# Side-chain choices in a minibinder against a DUF4440 protein

The target is a DUF4440 domain-containing protein from Alphaproteobacteria.

Target sequence: MTNATKEEIIALETSYWEAMKRKDGQRTSQLSGKTSLTTGMRGVTTISKDKMGKMTEDGHWTLESYEFDDVEVVTPAPDVAIIAYTVKQKVTMDGKKQELHAADSSTWVRGANGWECHAHSEAFLQDGKSA

Its binding site spans strands, loops and part of a helix, and faces the second and third helices of a 64-residue minibinder.

Starting binder sequence: SEEERRERVEAAYRAALRAAQEAGDENMFALLRYEFAWFWKFNDEEEDRKHYRFFEQAYERLTQ

Backbone model:
Amino acid sequence: MTNATKEEIIALETSYWEAMKRKDGQRTSQLSGKTSLTTGMRGVTTISKDKMGKMTEDGHWTLESYEFDDVEVVTPAPDVAIIAYTVKQKVTMDGKKQELHAADSSTWVRGANGWECHAHSEAFLQDGKSA
Amino acid sequence: SEEERRERVEAAYRAALRAAQEAGDENMFALLRYEFAWFWKFNDEEEDRKHYRFFEQAYERLTQ
């Protein structure tokens, strides 16, 4: 009955980003809650576990690389952890490369089958490095 | 129809993208492309309306 460590939660978040990089929809589905919330420029979206997996496999977006910085974790309960960080990512969309920089957060909840992400938020930062 | 809905959203995207390019707004240009990638991943009436609203609002801001 102990809280997760910062290192454990970073490993979970990294697992998710690695799965996105590999287009591993089974892994992103496994790591997602039955439904999860996303927020961003478009607003609020609810995504099912299966939809998240299918979206990860989509070929119109490729995550080439990512780098976390300013990582912080809080654990308000033994079964809840919140991670926040900045991320620089290099992506290819429609054959064109682009760099994105954002402050992201994820909420992880420990369920019967392990940790699952229930919310992800993304706030883009202005540093102007893309084409 | 679904086809008409999808075409309207794409047209709004391309208008906003063109406006961002003309304004030299590199940040908005990148964000528009990012949101269009999400549009492509969805095919859902409710999400399409959210995308459409975002692209229209971007266009209005960029052209005022």
């Amino acid at each position: 009955m102990t809280n997760a460590t910062k290192e454990e939660i970073i490993a979970l978040e990294t697992s998710y980003w690695e799965a996105m990089k590999r287009k591993d929809g089974q892994r992103t589905s496994q790591l997602s809650g039955k439904t999860s919330l996303t927020t961003g420029m478009r607003g609020v979206t609810t995504i099912s576990k299966d939809k998240m997996g299918k979206m990860t496999e989509d070929g119109h977006w490729t995550l080439e690389s990512y780098e976390f910085d300013d990582v912080e974790v809080v654990t308000p309960a033994p079964d809840v952890a919140i991670i926040a960080y900045t991320v620089k990512q290099k992506v290819t969309m429609d054959g064109k490369k682009q760099e994105l920089h954002a402050a992201d957060s994820s909420t992880w909840v420990r369920g019967a089958n392990g940790w699952e992400c229930h919310a992800h938020s993304e706030a883009f930062l202005q540093d102007g490095k893309s084409a | 129809s679904e086809e008409e809905r999808r075409e309207r959203v794409e047209a709004a995207y391309r208008a906003a993208l063109r406006a961002a390019q003309e304004a030299g707004d590199e940040n908005m240009f990148a964000l528009l492309r990012y949101e269009f990638a999400w549009f492509w991943k969805f095919n859902d009436e409710e999400e399409d309306r959210k995308h459409y609203r975002f692209f229209e609002q971007a266009y209005e801001r960029l052209t005022q």

On the target, Met41, Met55, Trp61, Met93, Leu100 and Phe124 provide nonpolar surface, while Arg42, Thr45, His60, Gln98 and Glu122 offer polar or charged groups. All structures and outcomes here are computed predictions, untested by experiment.

## 1. Positions 31 and 41

What happens on changing the binder's leucine 31 to isoleucine and lysine 41 to leucine?

Predicted affinity rises over the start, and both substitutions are kept. Ile31 rests against target Met41 and Phe124, as leucine did. Leu41 retains target Met55 but trades Asp58 and Trp61 for Gly59, while binder Trp38 gains contact with target Arg42. Better nonpolar packing may be responsible, though neither substitution can be credited alone.

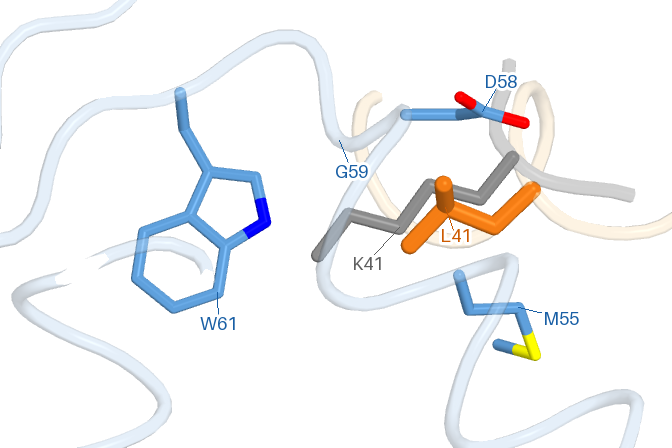
Lysine 41 to leucine, with the old side chain gray, the new one orange, and target Met55, Asp58, Gly59 and Trp61 blue. These views use one predicted model apiece and draw its polar contacts as dashes; only those that persist from model to model count as bonds in the text.

## 2. Position 33

How does changing binder arginine 33 to valine affect the best design so far?

It is predicted to diminish binding, so arginine stays. Arg33 lies against target Met93 and Gln98, hydrogen bonding to Gln98 and to the Met93 backbone. Valine keeps only the Met93 packing, and binder Ala30 also loses its backbone hydrogen bond to target Gln98. Valine is probably too short to span this patch.

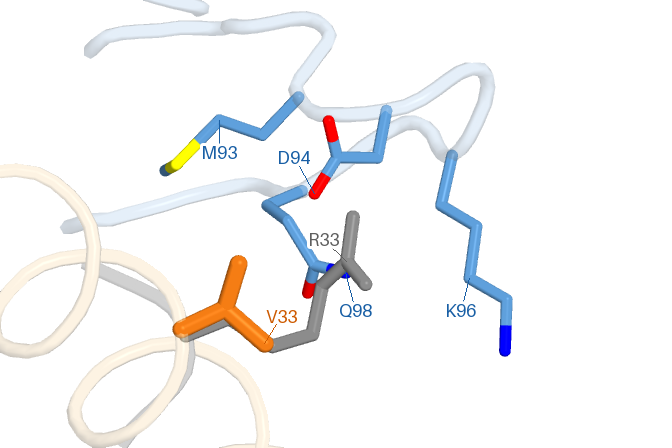
Arginine 33 to valine, beside target Met93, Asp94, Lys96 and Gln98.

## 3. Position 47

What follows from changing glutamate 47 to tyrosine in the binder's third helix?

Predicted affinity falls, and the variant is set aside. Glu47 touches target Thr45 and hydrogen bonds to it. The variant cannot be placed reliably, so contacts do not explain the loss, although the ring may be too bulky here.

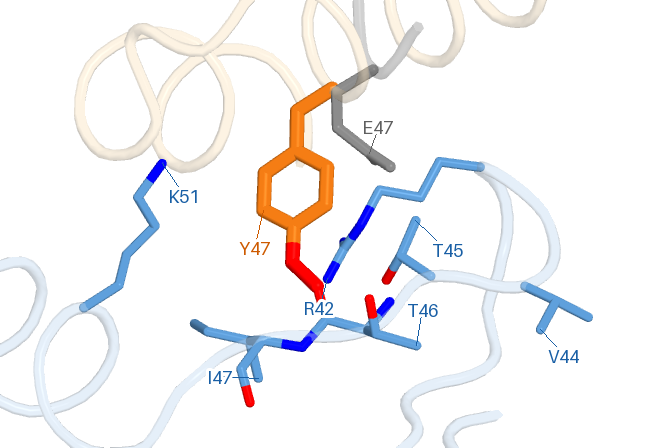
Glutamate 47 to tyrosine, near target Arg42, Thr45 and Lys51.

## 4. Positions 33, 37 and 50

How does the binder fare on changing arginine 33 to leucine, alanine 37 to phenylalanine and lysine 50 to tyrosine?

The combination is predicted to diminish binding and is dropped. Beforehand, Arg33 hydrogen bonds to target Met93 and Gln98, Ala37 touches target Trp61, and Lys50 bonds to the backbone of target Val44. The new arrangement is uncertain, so lost hydrogen bonds and crowding are only possible explanations.

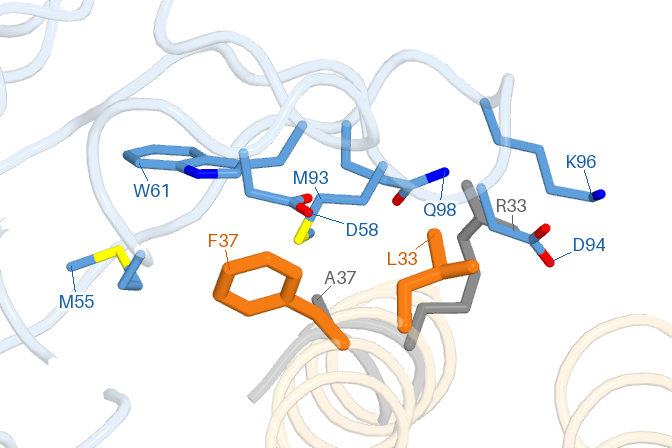
Arginine 33 to leucine and alanine 37 to phenylalanine, near target Trp61, Met93 and Gln98.

## 5. Position 51

What does changing histidine 51 to phenylalanine do in the binder's third helix?

It is predicted to boost binding, making this the best design so far. Both rings lie against target Arg42, but phenylalanine may offer a better face to its positive charge. Among other shifts, binder Asn27 gains a hydrogen bond to the backbone of target Leu125, while binder Trp38 loses contact with target Arg42.

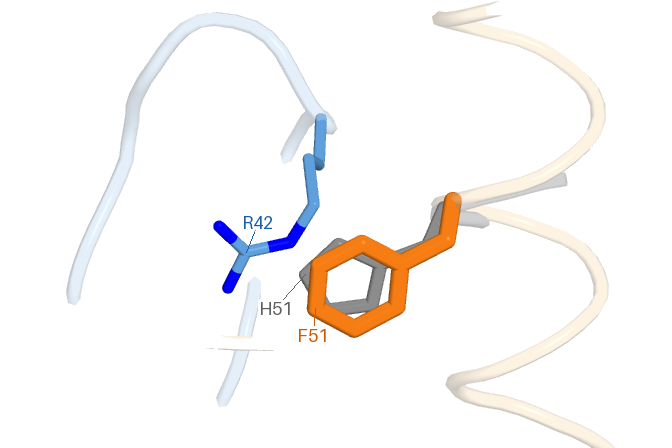
Histidine 51 to phenylalanine, beside target Arg42.

## 6. Position 30

What is the effect of changing binder alanine 30 to asparagine?

Predicted affinity is about the same, and alanine is retained. Both residues touch target Gln98 from the second helix, and Asn30 adds a backbone hydrogen bond to it. Alanine makes that bond in some earlier models, so the larger side chain may offer little new.

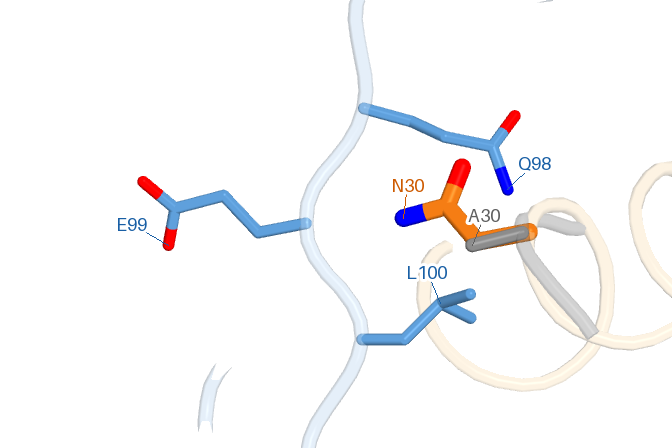
Alanine 30 to asparagine, beside target Gln98, Glu99 and Leu100.

## 7. Positions 24, 51 and 53

What comes of changing binder glycine 24 to glutamate, phenylalanine 51 to glutamine and arginine 53 to glutamate?

Predicted affinity falls, and none is kept. Loop position 24 has no lasting target contact either way. Gln51 still touches target Arg42, but without an aromatic ring, and Glu53 loses the hydrogen bond that Arg53 makes to that residue's backbone. Either loss could matter, and this variant cannot separate them.

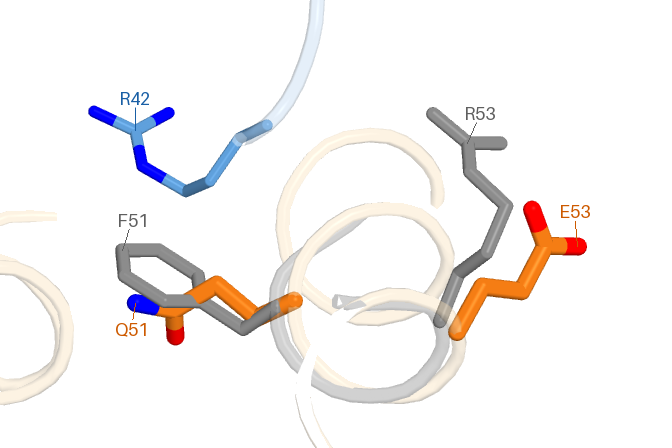
Phenylalanine 51 to glutamine and arginine 53 to glutamate, with target Arg42.

## 8. Position 50

How does the binder respond to changing lysine 50 to alanine?

This substitution is predicted to diminish binding, so lysine remains. Lys50 reaches from the third helix to hydrogen bond with the backbone of target Val44, whereas alanine only grazes target Arg42. A long hydrogen bond donor appears useful beside this strand.

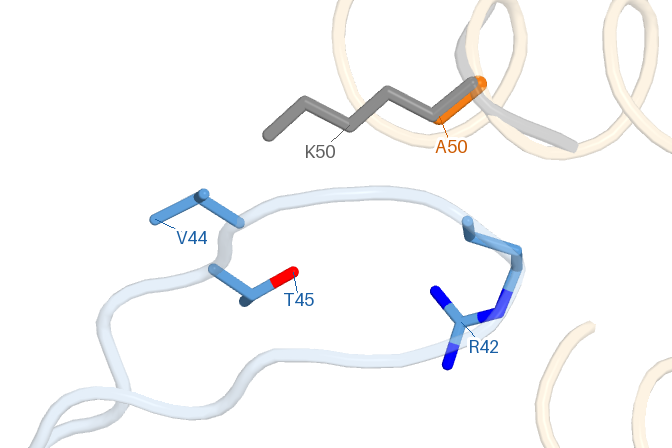
Lysine 50 to alanine, near target Arg42, Val44 and Thr45.

## 9. Position 31

What happens on changing binder isoleucine 31 to valine?

Predicted affinity holds roughly steady, and Ile31 stays. Valine is one carbon smaller but meets the same target residues, Met41 and Phe124. This nonpolar patch seems to accept either branched side chain.

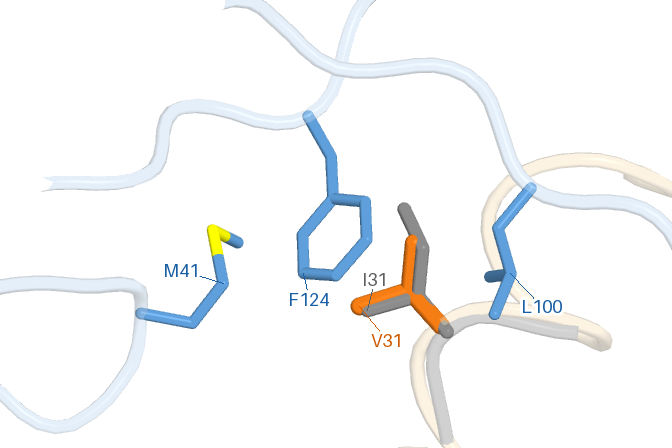
Isoleucine 31 to valine, near target Met41, Leu100 and Phe124.

## 10. Positions 33, 41 and 47

What results from changing binder arginine 33 to methionine, leucine 41 to glutamate and glutamate 47 to leucine?

Predicted affinity rises, and all three carry forward. Met33 gives up arginine's hydrogen bonds and lies along target Met93, Lys96 and Gln98. Glu41 keeps its contact with target Met55 and its backbone bond to target Lys51. It loses the packing against target Asp58, Gly59 and Trp61, but hydrogen bonds to both the side chain and backbone of His60.

Leu47 still touches target Thr45, without the hydrogen bond. Polar groups may be better placed overall, but this variant alone cannot divide the credit.

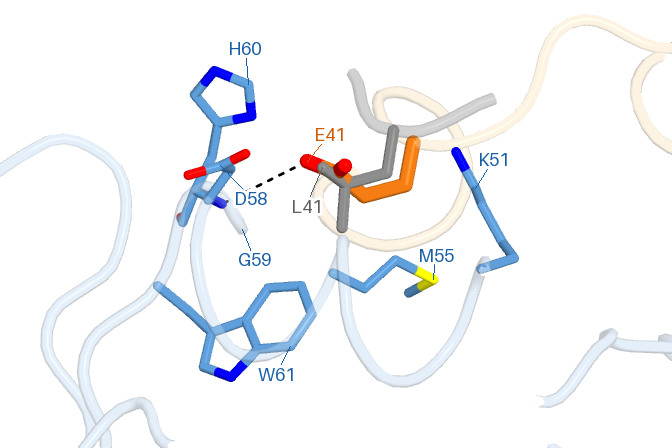
Leucine 41 to glutamate, among target Lys51, Met55, His60 and Trp61.

## 11. Positions 27 and 35

How does changing asparagine 27 to tyrosine and glutamate 35 to isoleucine affect the binder?

Predicted affinity falls sharply, and the pair is dropped. Asn27 only brushes the target loop at Leu125 and Gln126, whereas Tyr27 settles against both and bonds to the Leu125 backbone. Ile35, however, loses glutamate's salt bridge with target Arg42, its packing against Met41 and its hydrogen bonds to both backbones. That lost network is the likelier cause, though it is not tested separately.

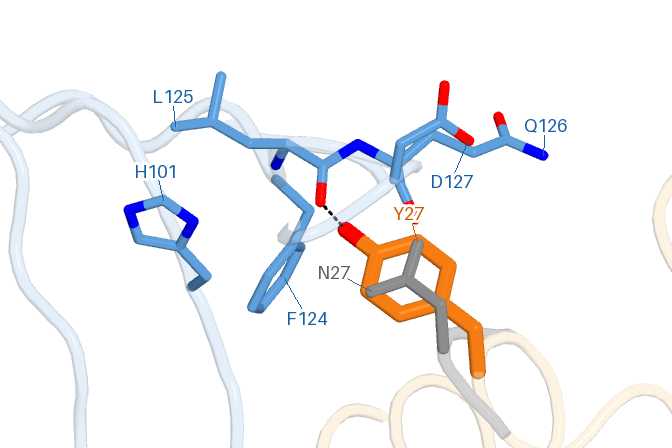
Asparagine 27 to tyrosine, near target Leu125, Gln126 and Asp127.

## 12. Position 33

With Glu41 and Leu47 in the binder, what does changing methionine 33 to arginine do?

It is predicted to diminish binding, so Met33 stays. Arginine restores hydrogen bonds to target Met93 and Gln98 but lacks methionine's contact with Lys96, and binder Phe29 loses its contact with target Gln98. Methionine is therefore favored in this setting, perhaps because it packs here without the cost of partly burying a charge.

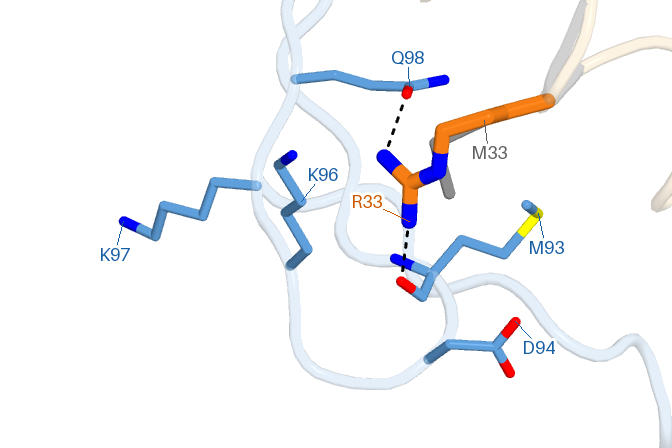
Methionine 33 to arginine, beside target Met93, Lys96 and Gln98.

## 13. Position 29

What follows from changing binder phenylalanine 29 to glycine?

Predicted affinity falls, and phenylalanine is retained. Phe29 leans against target Gln98, while glycine makes no consistent contact. The missing ring may explain the result, and glycine's flexibility could also destabilize the second helix.

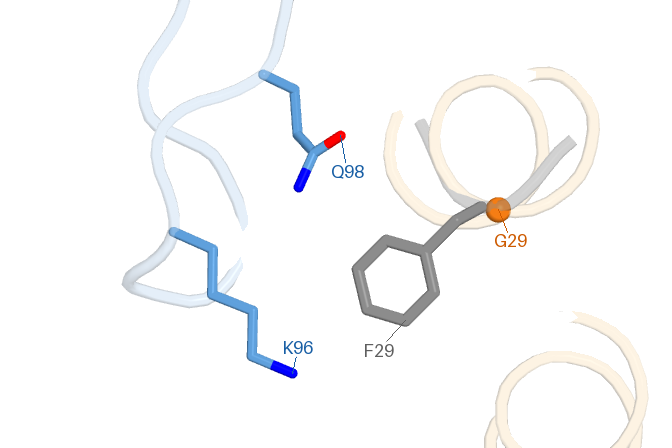
Phenylalanine 29 to glycine, near target Lys96 and Gln98.

## 14. Positions 34 and 37

How does the binder fare on changing tyrosine 34 to serine and alanine 37 to lysine?

The pair is predicted to diminish binding greatly and is set aside. Tyr34 nestles among target Met93, Leu100, Glu122 and Phe124 and hydrogen bonds to Glu122, while Ala37 lightly touches target Trp61. The variant has no dependable modelled position. Serine might leave a cavity, and lysine might crowd the interface.

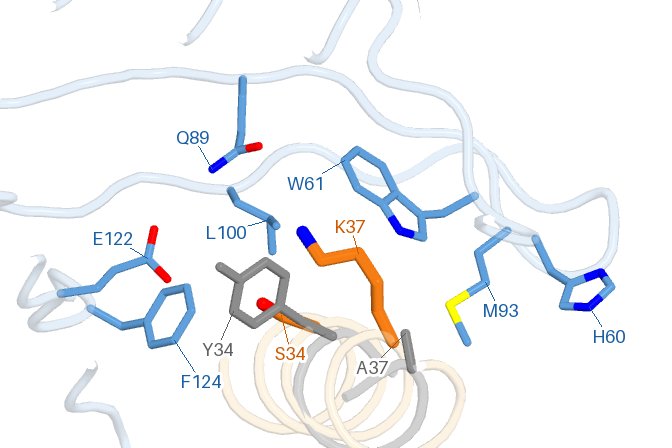
Tyrosine 34 to serine and alanine 37 to lysine, with target Trp61, Met93, Leu100, Glu122 and Phe124.

## 15. Position 40

What is the effect of changing binder tryptophan 40 to lysine?

It is predicted to boost binding, and Lys40 joins the best design so far. Lysine keeps tryptophan's contact with target His60 but loses the hydrogen bond. One helical turn away, binder Ala37 now rests against target His60 and Trp61, suggesting that removing the bulky ring lets this target loop sit closer.

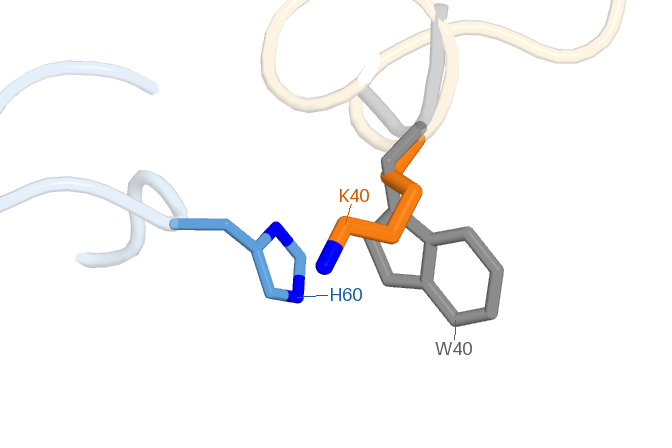
Tryptophan 40 to lysine, beside target His60.

## 16. Positions 34, 41 and 47

What comes of changing binder tyrosine 34 to lysine, glutamate 41 to glutamine and leucine 47 to glutamine?

Predicted affinity falls, and none is kept. Lys34 forms a salt bridge with target Glu122 and touches Trp61, Met93 and Leu100, but loses Phe124. Gln41 touches target His60 without glutamate's hydrogen bonds, while Gln47 replaces packing against target Thr45 with hydrogen bonds to Thr45 and Arg42. The new polar contacts apparently fail to offset the losses, though no single substitution can be blamed.

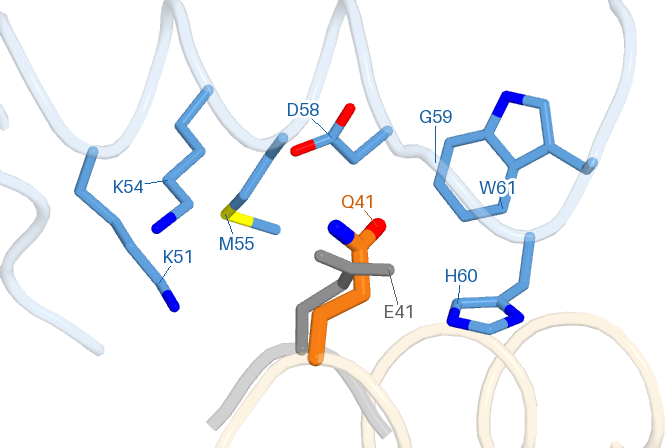
Glutamate 41 to glutamine, among target Lys51, Met55, His60 and Trp61.

## What the predictions favor

Variant 15 is the best overall, with predicted affinity far above the start. It differs from the starting binder by Ile31, Met33, Lys40, Glu41, Leu47 and Phe51.

Final binder sequence: SEEERRERVEAAYRAALRAAQEAGDENMFAILMYEFAWFKEFNDEELDRKFYRFFEQAYERLTQ

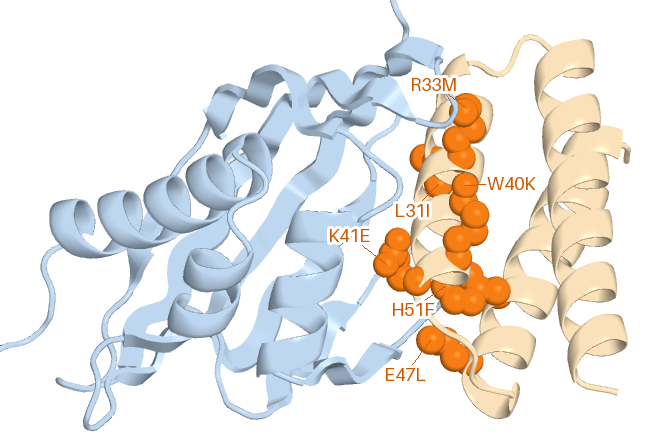
The final complex, with the target pale blue, the binder pale orange and side chains that differ from the start as orange spheres.

The binder's second helix carries most of the modelled interface. The predictions favor Tyr34, whose ring fills a nonpolar patch and whose hydroxyl can reach target Glu122, and acidic Glu35 opposite target Arg42, although the evidence for both comes from combined substitutions. Around them, the favored choices are a branched nonpolar residue at 31, a long uncharged one at 33 and a ring at 29. Near target His60, lysine is preferred to tryptophan at 40, alongside small Ala37 and the hydrogen bond acceptor Glu41. Binder Trp38, Phe42 and Phe54 add aromatic packing, but no variant tests them.

On the third helix, the predictions favor phenylalanine at 51 against target Arg42 and a long donor at 50 for the backbone of target Val44. Leucine is accommodated at 47.

They argue against valine at 33, glycine at 29, alanine at 50 and tyrosine at 47, and for caution in replacing Tyr34 or Glu35. Extra hydrogen bonds alone are a poor guide: at binder positions 33 and 40, the predictions favor side chains that give them up while neighboring residues gain packing.